Editing a minibinder against an alcohol dehydrogenase-like domain

The binder covered a surface made largely of exposed strands, with nonpolar side chains between them and charged ones nearby. This surface belonged to an alcohol dehydrogenase-like N-terminal domain-containing protein from a Poribacteria bacterium.

Target sequence: MRSARISLFHGSNQPFEIYECGLGPSDAGEVLVRVNLATICGSDLHTFAGRRTSPIPCILGHEAVGQVAESTNTTDFNGSPLKEGDRITWSIISSCGTCLNCAYYQLPQKCETLLKYGHAQRALPRDLNGGFAQYIRLQPGTAIFRLPDSMADSESVSLNCALSTS

Starting minibinder, 79 residues: GSYRQKIRNLEEILLFISAPPIFIIRDPSFIESLLANPNVEVLSKDGNTITVRNKVTGKEFRVTKRVEDGEVVVEIERL

Structure prediction before any mutation:
């Protein structure tokens, strides 16, 4: 059974907890991603320092790139099928697309069931919702962007932020 | 996984298990905090790149200061 090394944030003034956990099976519409590169940015530092609140425990890290490890019948932002090995980045949120804020007001960042990667409570062992881990499990409703073949991972992490605003 | 490590600050996460093999740090002052950590040993220096070792785990890292899209960043790569 495959495992992931993860880092858990338990609140400011608490040590980070780093350990291996089992991945478990993926549900329909999820994409399991092997994280190749993650960014530590100012909001992560603010959360660590206690200047921003965060659900606890959580896996921090909201800017990352990686390769698809498991994906069946899922597509990127343009509707193209995803397959194992595809190099991707993704939006910092997952949104349902059907609630009032998503569909009527076209405000997915206000989704009634919004999940923010790097800022979500880890409630179950299978919940892999942050980039400071070997794997992240993307939920249905995440915008997924394919990286150009010519772009290095290190060049593409800032693209994540720019694309998530479009 | 059967083991757990407790760390005291964010920069140590990169030293102990580096879950992704590469991190991009968008805070250039981070390198000063990393190098001030007593568990960090500098192995070599070549221009804007240093190689460091976590004295507790033995893991080695390449640390490079560079420009990305007009912004100075610190790249840390697990070797």
């Amino acid at each position: 059974m495959r495992s992931a090394r993860i880092s858990l944030f338990h609140g400011s003034n608490q040590p980070f907890e780093i350990y291996e956990c089992g991945l478990g099976p993926s549900d329909a519409g999820e994409v399991l991603v092997r994280v190749n590169l993650a960014t530590i940015c100012g909001s992560d530092l603010h959360t660590f320092a206690g200047r921003r609140t965060s659900p606890i425990p959580c896996i921090l890290g909201h800017e990352a790139v990686g390769q698809v490890a498991e994906s069946t019948n899922t597509t990127d932002f343009n509707g193209s099928p995803l397959k194992e090995g595809d190099r991707i980045t993704w939006s910092i949120i997952s949104s349902c697309g059907t609630c009032l804020n998503c569909a009527y007001y076209q405000l997915p960042q206000k989704c009634e069931t919004l999940l923010k990667y790097g800022h979500a409570q880890r409630a179950l062992p299978r919940d892999l919702n942050g980039g400071f881990a070997q794997y992240i499990r993307l939920q249905p409703g995440t915008a997924i962007f394919r990286l150009p073949d010519s772009m290095a991972d290190s060049e593409s992490v800032s693209l994540n932020c720019a694309l998530s605003t479009s | 996984g059967s083991y757990r490590q407790k760390i005291r600050n964010l920069e140590e996460i990169l030293l102990f298990i580096s879950a992704p093999p590469i991190f991009i740090i968008r805070d250039p002052s981070f390198i000063e905090s990393l190098l001030a950590n007593p568990n960090v040993e500098v192995l070599s220096k070549d221009g804007n790149t240093i190689t460091v070792r976590n004295k507790v785990t033995g893991k080695e890292f390449r640390v490079t200061k560079r420009v990305e899209d007009g912004e100075v960043v610190v790249e840390i790569e697990r070797l």

The binder's first strand formed backbone hydrogen bonds with target Phe16 and Ile18, and its second strand with target Asn36, Ala38 and Ile40. Its first helix lay against target residues including Phe16, Ile40 and Leu45.

All structures and binding changes described here were computed, not measured. Each trial edited the parent, meaning the best design so far, and edits were carried forward only when they improved on it.

1. Gln5Trp changed a first-strand residue whose backbone hydrogen-bonded to target Ile18. Modeling suggested that the binder retained its affinity, and the parent stayed. Trp5 kept the bond and added packing against Ile18, while binder Ser18 gained a hydrogen bond to target Arg5. Backbone pairing can accept different side chains, which probably explained the tolerance.

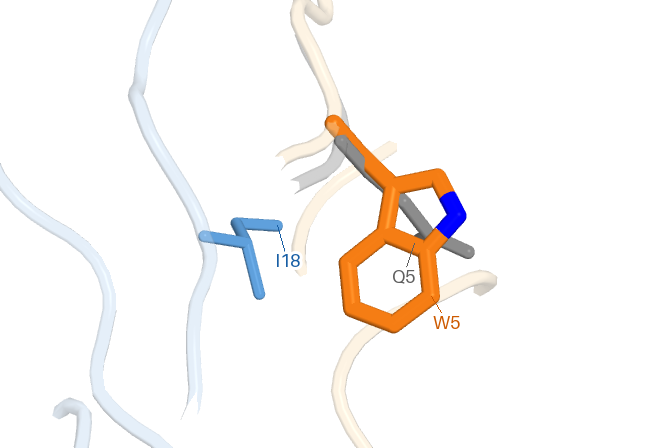
Gln5Trp beside target Ile18, with the old side chain in gray, the new one in orange and the target residue in blue. Throughout, dashed lines are the polar contacts of just the one model drawn; the text goes by what most predictions agree on, which may be fewer bonds.

2. Asp27Ser shortened a loop residue that rested against target Leu45. Put simply, the binder was predicted to stick less tightly. Its placement on the target was uncertain, so no particular contact could be blamed.

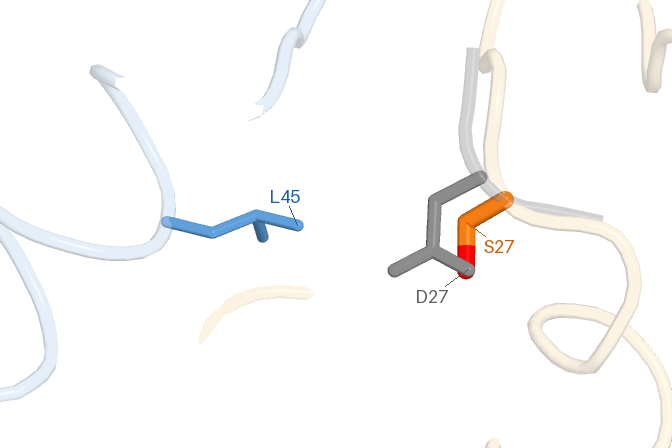
Asp27Ser with target Leu45.

3. Phe23Arg replaced a second-strand ring that lay against target Ala38, Ile40 and Phe132. The edit made predicted binding weaker. No reliable bound structure emerged, but a charged side chain was plausibly a poor substitute for a ring in this nonpolar patch.

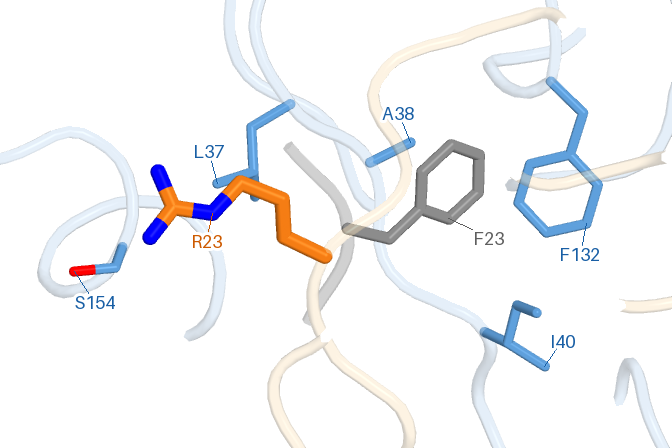
Phe23Arg among target Leu37, Ala38, Ile40 and Phe132.

4. Ser18Glu altered a loop residue that had no lasting contact with the target. Modeling suggested that the binder gained affinity, and this design became the parent. Glu18 packed against target Arg5 and formed a salt bridge with it. That charge pairing apparently outweighed the packing lost at binder Asn9, Arg26 and Asp27, perhaps helped by a new contact between binder Pro20 and target Phe132.

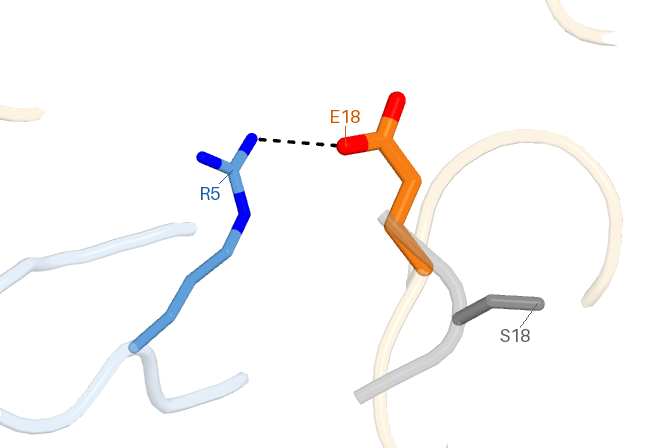
Ser18Glu with target Arg5.

5. Glu18Gln exchanged the acid paired with target Arg5 for an amide of similar size. In short, the binder was expected to hold on less tightly. Gln18 found no steady partner on the target, suggesting that the negative charge, more than the length, had made glutamate useful.

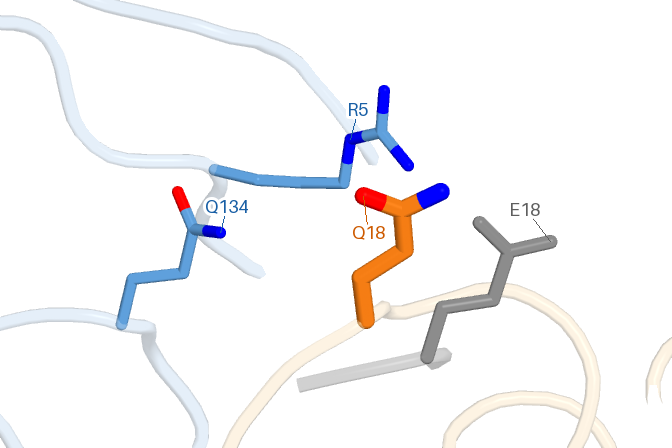
Glu18Gln with target Arg5 and Gln134.

6. Ile17Trp and Ile24Tyr came together. In the first helix, Ile17 touched target Phe16; in the second strand, Ile24 touched target Leu37 and Thr39 and formed backbone bonds with target Ala38 and Ile40. The pair made computed binding weaker. Trp17 reached target Arg5, Ile6, Ile18 and Ala133, and Tyr24 added target Val157, but binder Leu14 and Pro20 lost some packing. The larger rings may have disturbed the surrounding fit, though neither was tested alone.

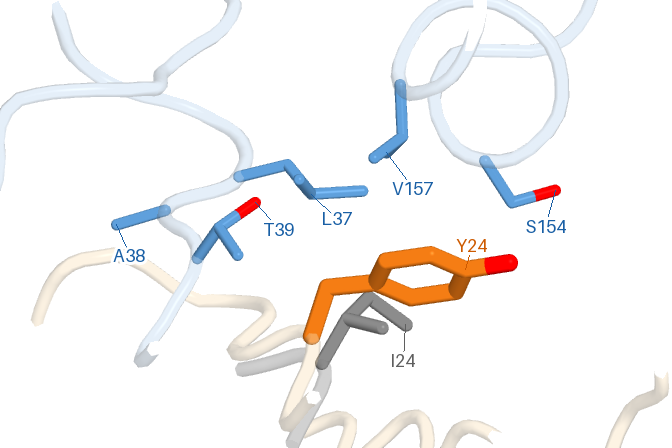
Ile24Tyr with target Leu37, Ala38, Thr39 and Val157.

7. Pro20Trp and Ile22Thr changed the second strand and the loop leading into it. Pro20 nestled against target Val35 through Ala38 and Phe132, while Ile22 touched target Leu37 and bonded to the backbone of target Ala38. Modeling suggested that the binder lost a great deal of affinity. Its position could not be established with confidence. Replacing a compact, rigid proline, making the strand more polar, or both might have been responsible.

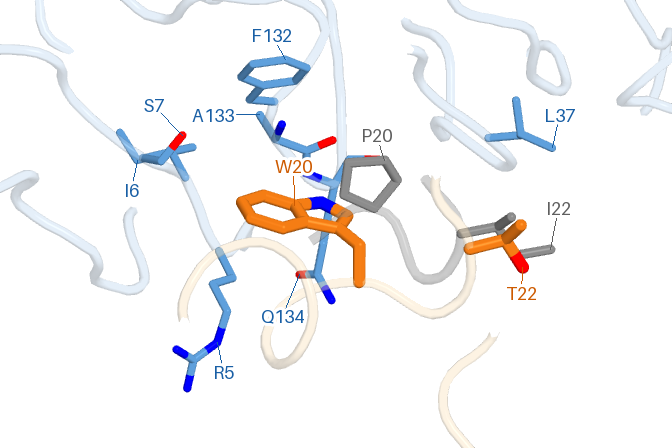
Pro20Trp and Ile22Thr with target residues including Arg5, Leu37 and Phe132.

8. Leu14Trp enlarged a first-helix residue that contacted target Ile40. Put simply, the modeled binder stuck less tightly. Trp14 made no consistent target contact, and contacts shifted at binder Arg4, Leu10 and Pro20. The ring was probably too bulky for the space beside target Ile40.

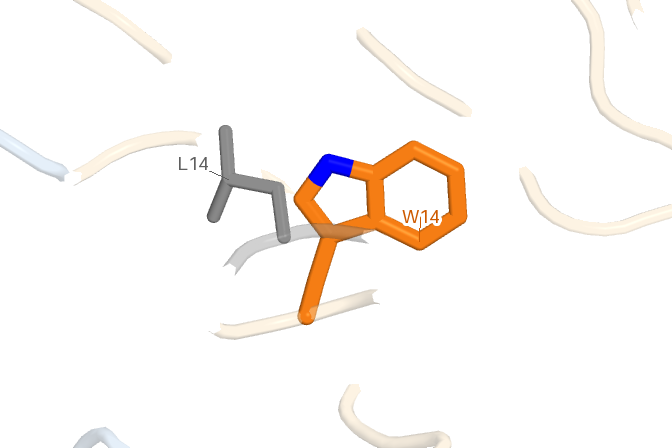
Leu14Trp, with the old binder laid onto the new pose and no target residue near enough to draw.

9. Arg66Gln neutralized a fifth-strand residue that only grazed target Ser154. The edit left predicted binding about the same and was not kept. Gln66 had no stable contact with the target, consistent with a peripheral position that contributed little.

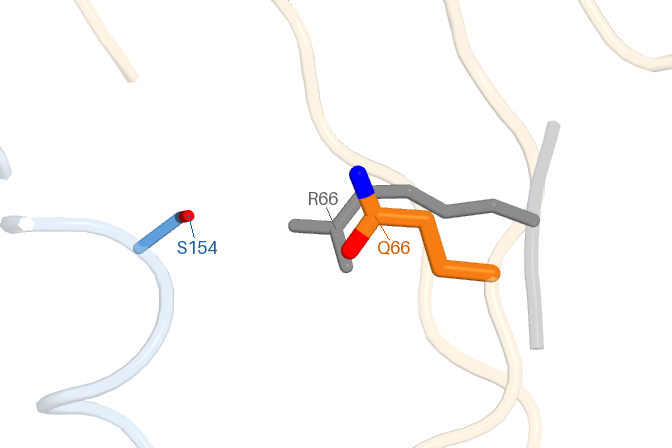
Arg66Gln with target Ser154.

10. Ile17Thr and Pro20Thr placed hydroxyl groups where Ile17 met target Phe16 and Pro20 met target Val35 through Ala38 and Phe132. Modeling suggested that the binder lost affinity. Thr17 hydrogen-bonded to target Ser7, and Thr20 to the backbone of target Gly131 and Ala133, but Thr20 kept packing only against target Leu37 and Ala38. Polar groups must shed water to bind, so the new bonds may not have repaid the lost packing. The two edits' effects could not be separated.

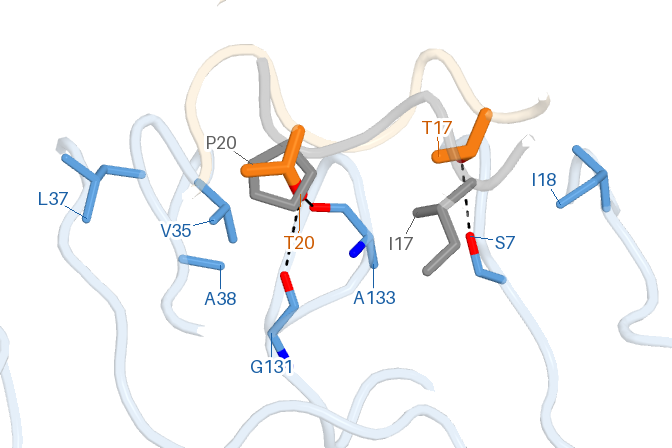
Ile17Thr and Pro20Thr with target residues including Ser7, Leu37, Gly131 and Ala133.

11. Ile22Gly removed the side chain that covered target Leu37, at a strand position backbone-bonded to target Ala38. In plain terms, the predicted grip loosened. Gly22 merely brushed target Asn36 through Ala38, and binder Leu14 lost touch with target Ile40. Glycine offers little packing surface and is flexible, which likely weakened the strand pairing.

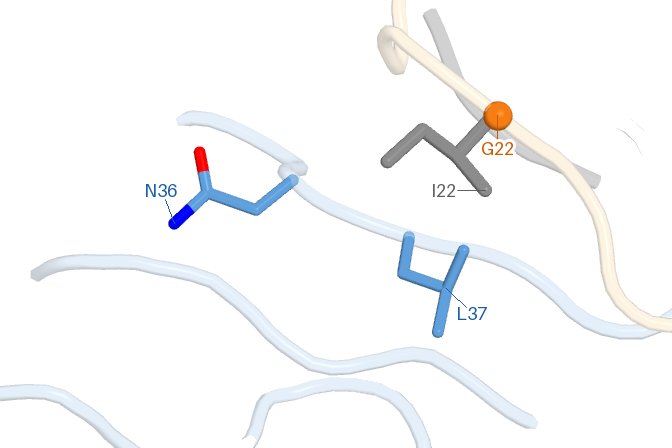
Ile22Gly with target Asn36 and Leu37.

12. Tyr3Trp was combined with Arg66Gln. Tyr3, in the opening loop, shared a backbone hydrogen bond with target Ile18, and Arg66 skimmed target Ser154. The edits made computed binding little different, and the parent stayed. Trp3 traded the bond for packing against target Arg5 and Ile18, while Gln66 again lacked a steady partner. Gains and losses here and elsewhere may have canceled out.

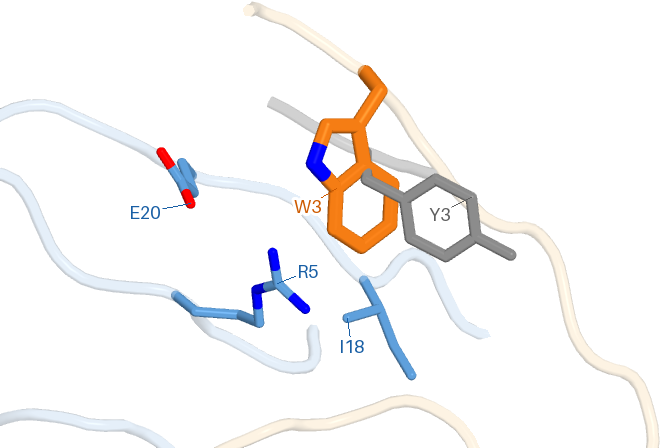
Tyr3Trp with target Arg5, Ile18 and Glu20, the old binder laid onto the new pose.

13. Ile7Val trimmed one carbon from a first-strand residue that touched target Phe16 and Phe48. Modeling suggested a large gain in affinity, and this design became the parent. Val7 formed a backbone hydrogen bond with target Phe16 and packed against target Ile18, while binder Ile17 reached target Arg5 and Ile6. The smaller side chain, still well suited to a strand, may have let both strand and helix settle better.

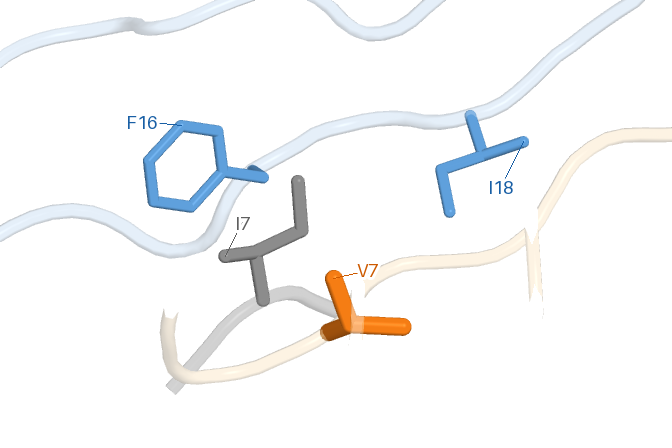
Ile7Val with target Phe16 and Ile18, the old binder laid onto the new pose.

14. Ile17Leu moved the branch point of a helix side chain that now touched target Arg5, Ile6, Ser7 and Ile18. Put simply, the binder was predicted to stick about as before, so isoleucine stayed. Leu17 preserved those contacts and added target Phe132, suggesting that either medium-sized nonpolar residue could serve.

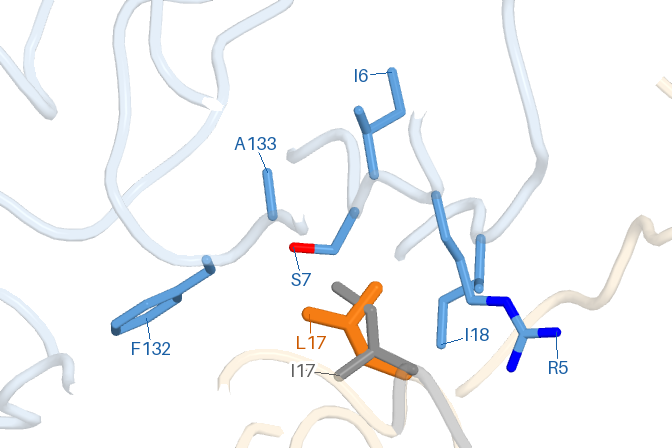
Ile17Leu among target Arg5, Ile6, Ser7, Ile18 and Phe132.

15. Phe23Met put a flexible nonpolar chain in place of the ring against target Ala38, Ile40 and Phe132. The edit made predicted binding far weaker. Met23 touched the same residues, although contacts shifted near the binder's N-terminus, so the contacts alone did not explain the drop. Together with Phe23Arg, the result suggested that the ring's flat, rigid shape mattered.

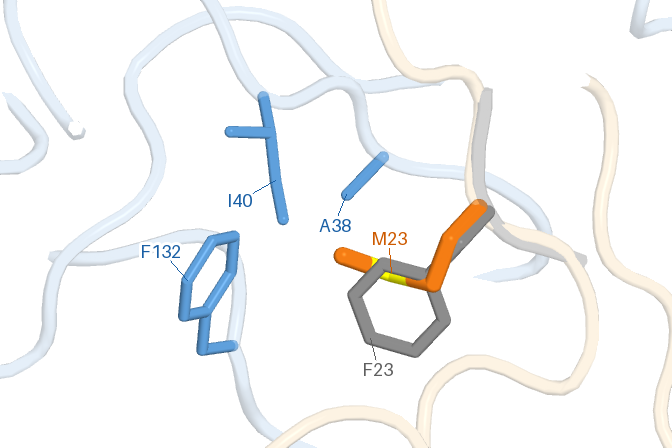
Phe23Met with target Ala38, Ile40 and Phe132.

16. Gln5Glu and Leu14Val changed the strand residue backbone-bonded to target Ile18 and the helix residue resting on target Ile40. Modeling suggested that the binder gained affinity, and both edits were kept. Glu5 retained the bond, and Val14 only lightly touched target Ile40. Elsewhere, binder Lys6, Arg8 and Ile17 gained packing against target Glu17, Pro15 and Phe132, respectively, while binder Tyr3 lost a backbone bond to target Glu20. The benefit may have been indirect, and neither edit could be credited alone.

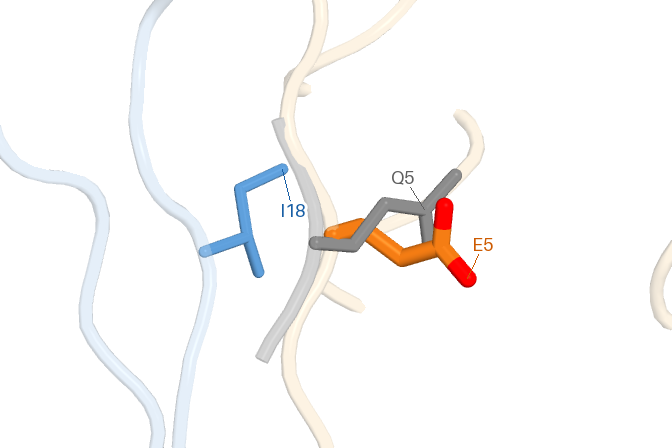
Gln5Glu with target Ile18.

The best design carried Gln5Glu, Ile7Val, Leu14Val and Ser18Glu. It was predicted to bind far better than the starting design, and its interface was modeled with confidence.

Final sequence: GSYREKVRNLEEIVLFIEAPPIFIIRDPSFIESLLANPNVEVLSKDGNTITVRNKVTGKEFRVTKRVEDGEVVVEIERL

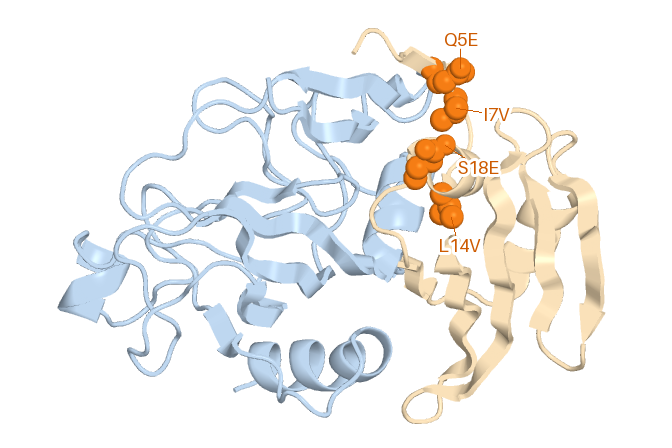
The final complex, with the target in pale blue, the binder in pale orange and the side chains that differ from the start as orange spheres.

The predictions favored a binder that paired its backbone with two target strands, through binder positions 5 and 7 on one side and 22 and 24 on the other. The preferred binder side chains were a compact valine at 7, isoleucine or leucine at 17, a negatively charged glutamate at 18 facing target Arg5, isoleucine at 22 and phenylalanine at 23. Pro20 and Ile24 also seemed worth keeping, as did Glu5 with Val14, though that evidence came from paired edits. Positions 3, 5 and 66 tolerated the changes tried.

The predictions disfavored tryptophan at 14, a neutral residue at 18, glycine at 22, serine at 27 and loss of the ring at 23, along with the bulky or polar pairs tried across 17, 20, 22 and 24. Overall, they rewarded close nonpolar fit and a well-placed charge over added bulk.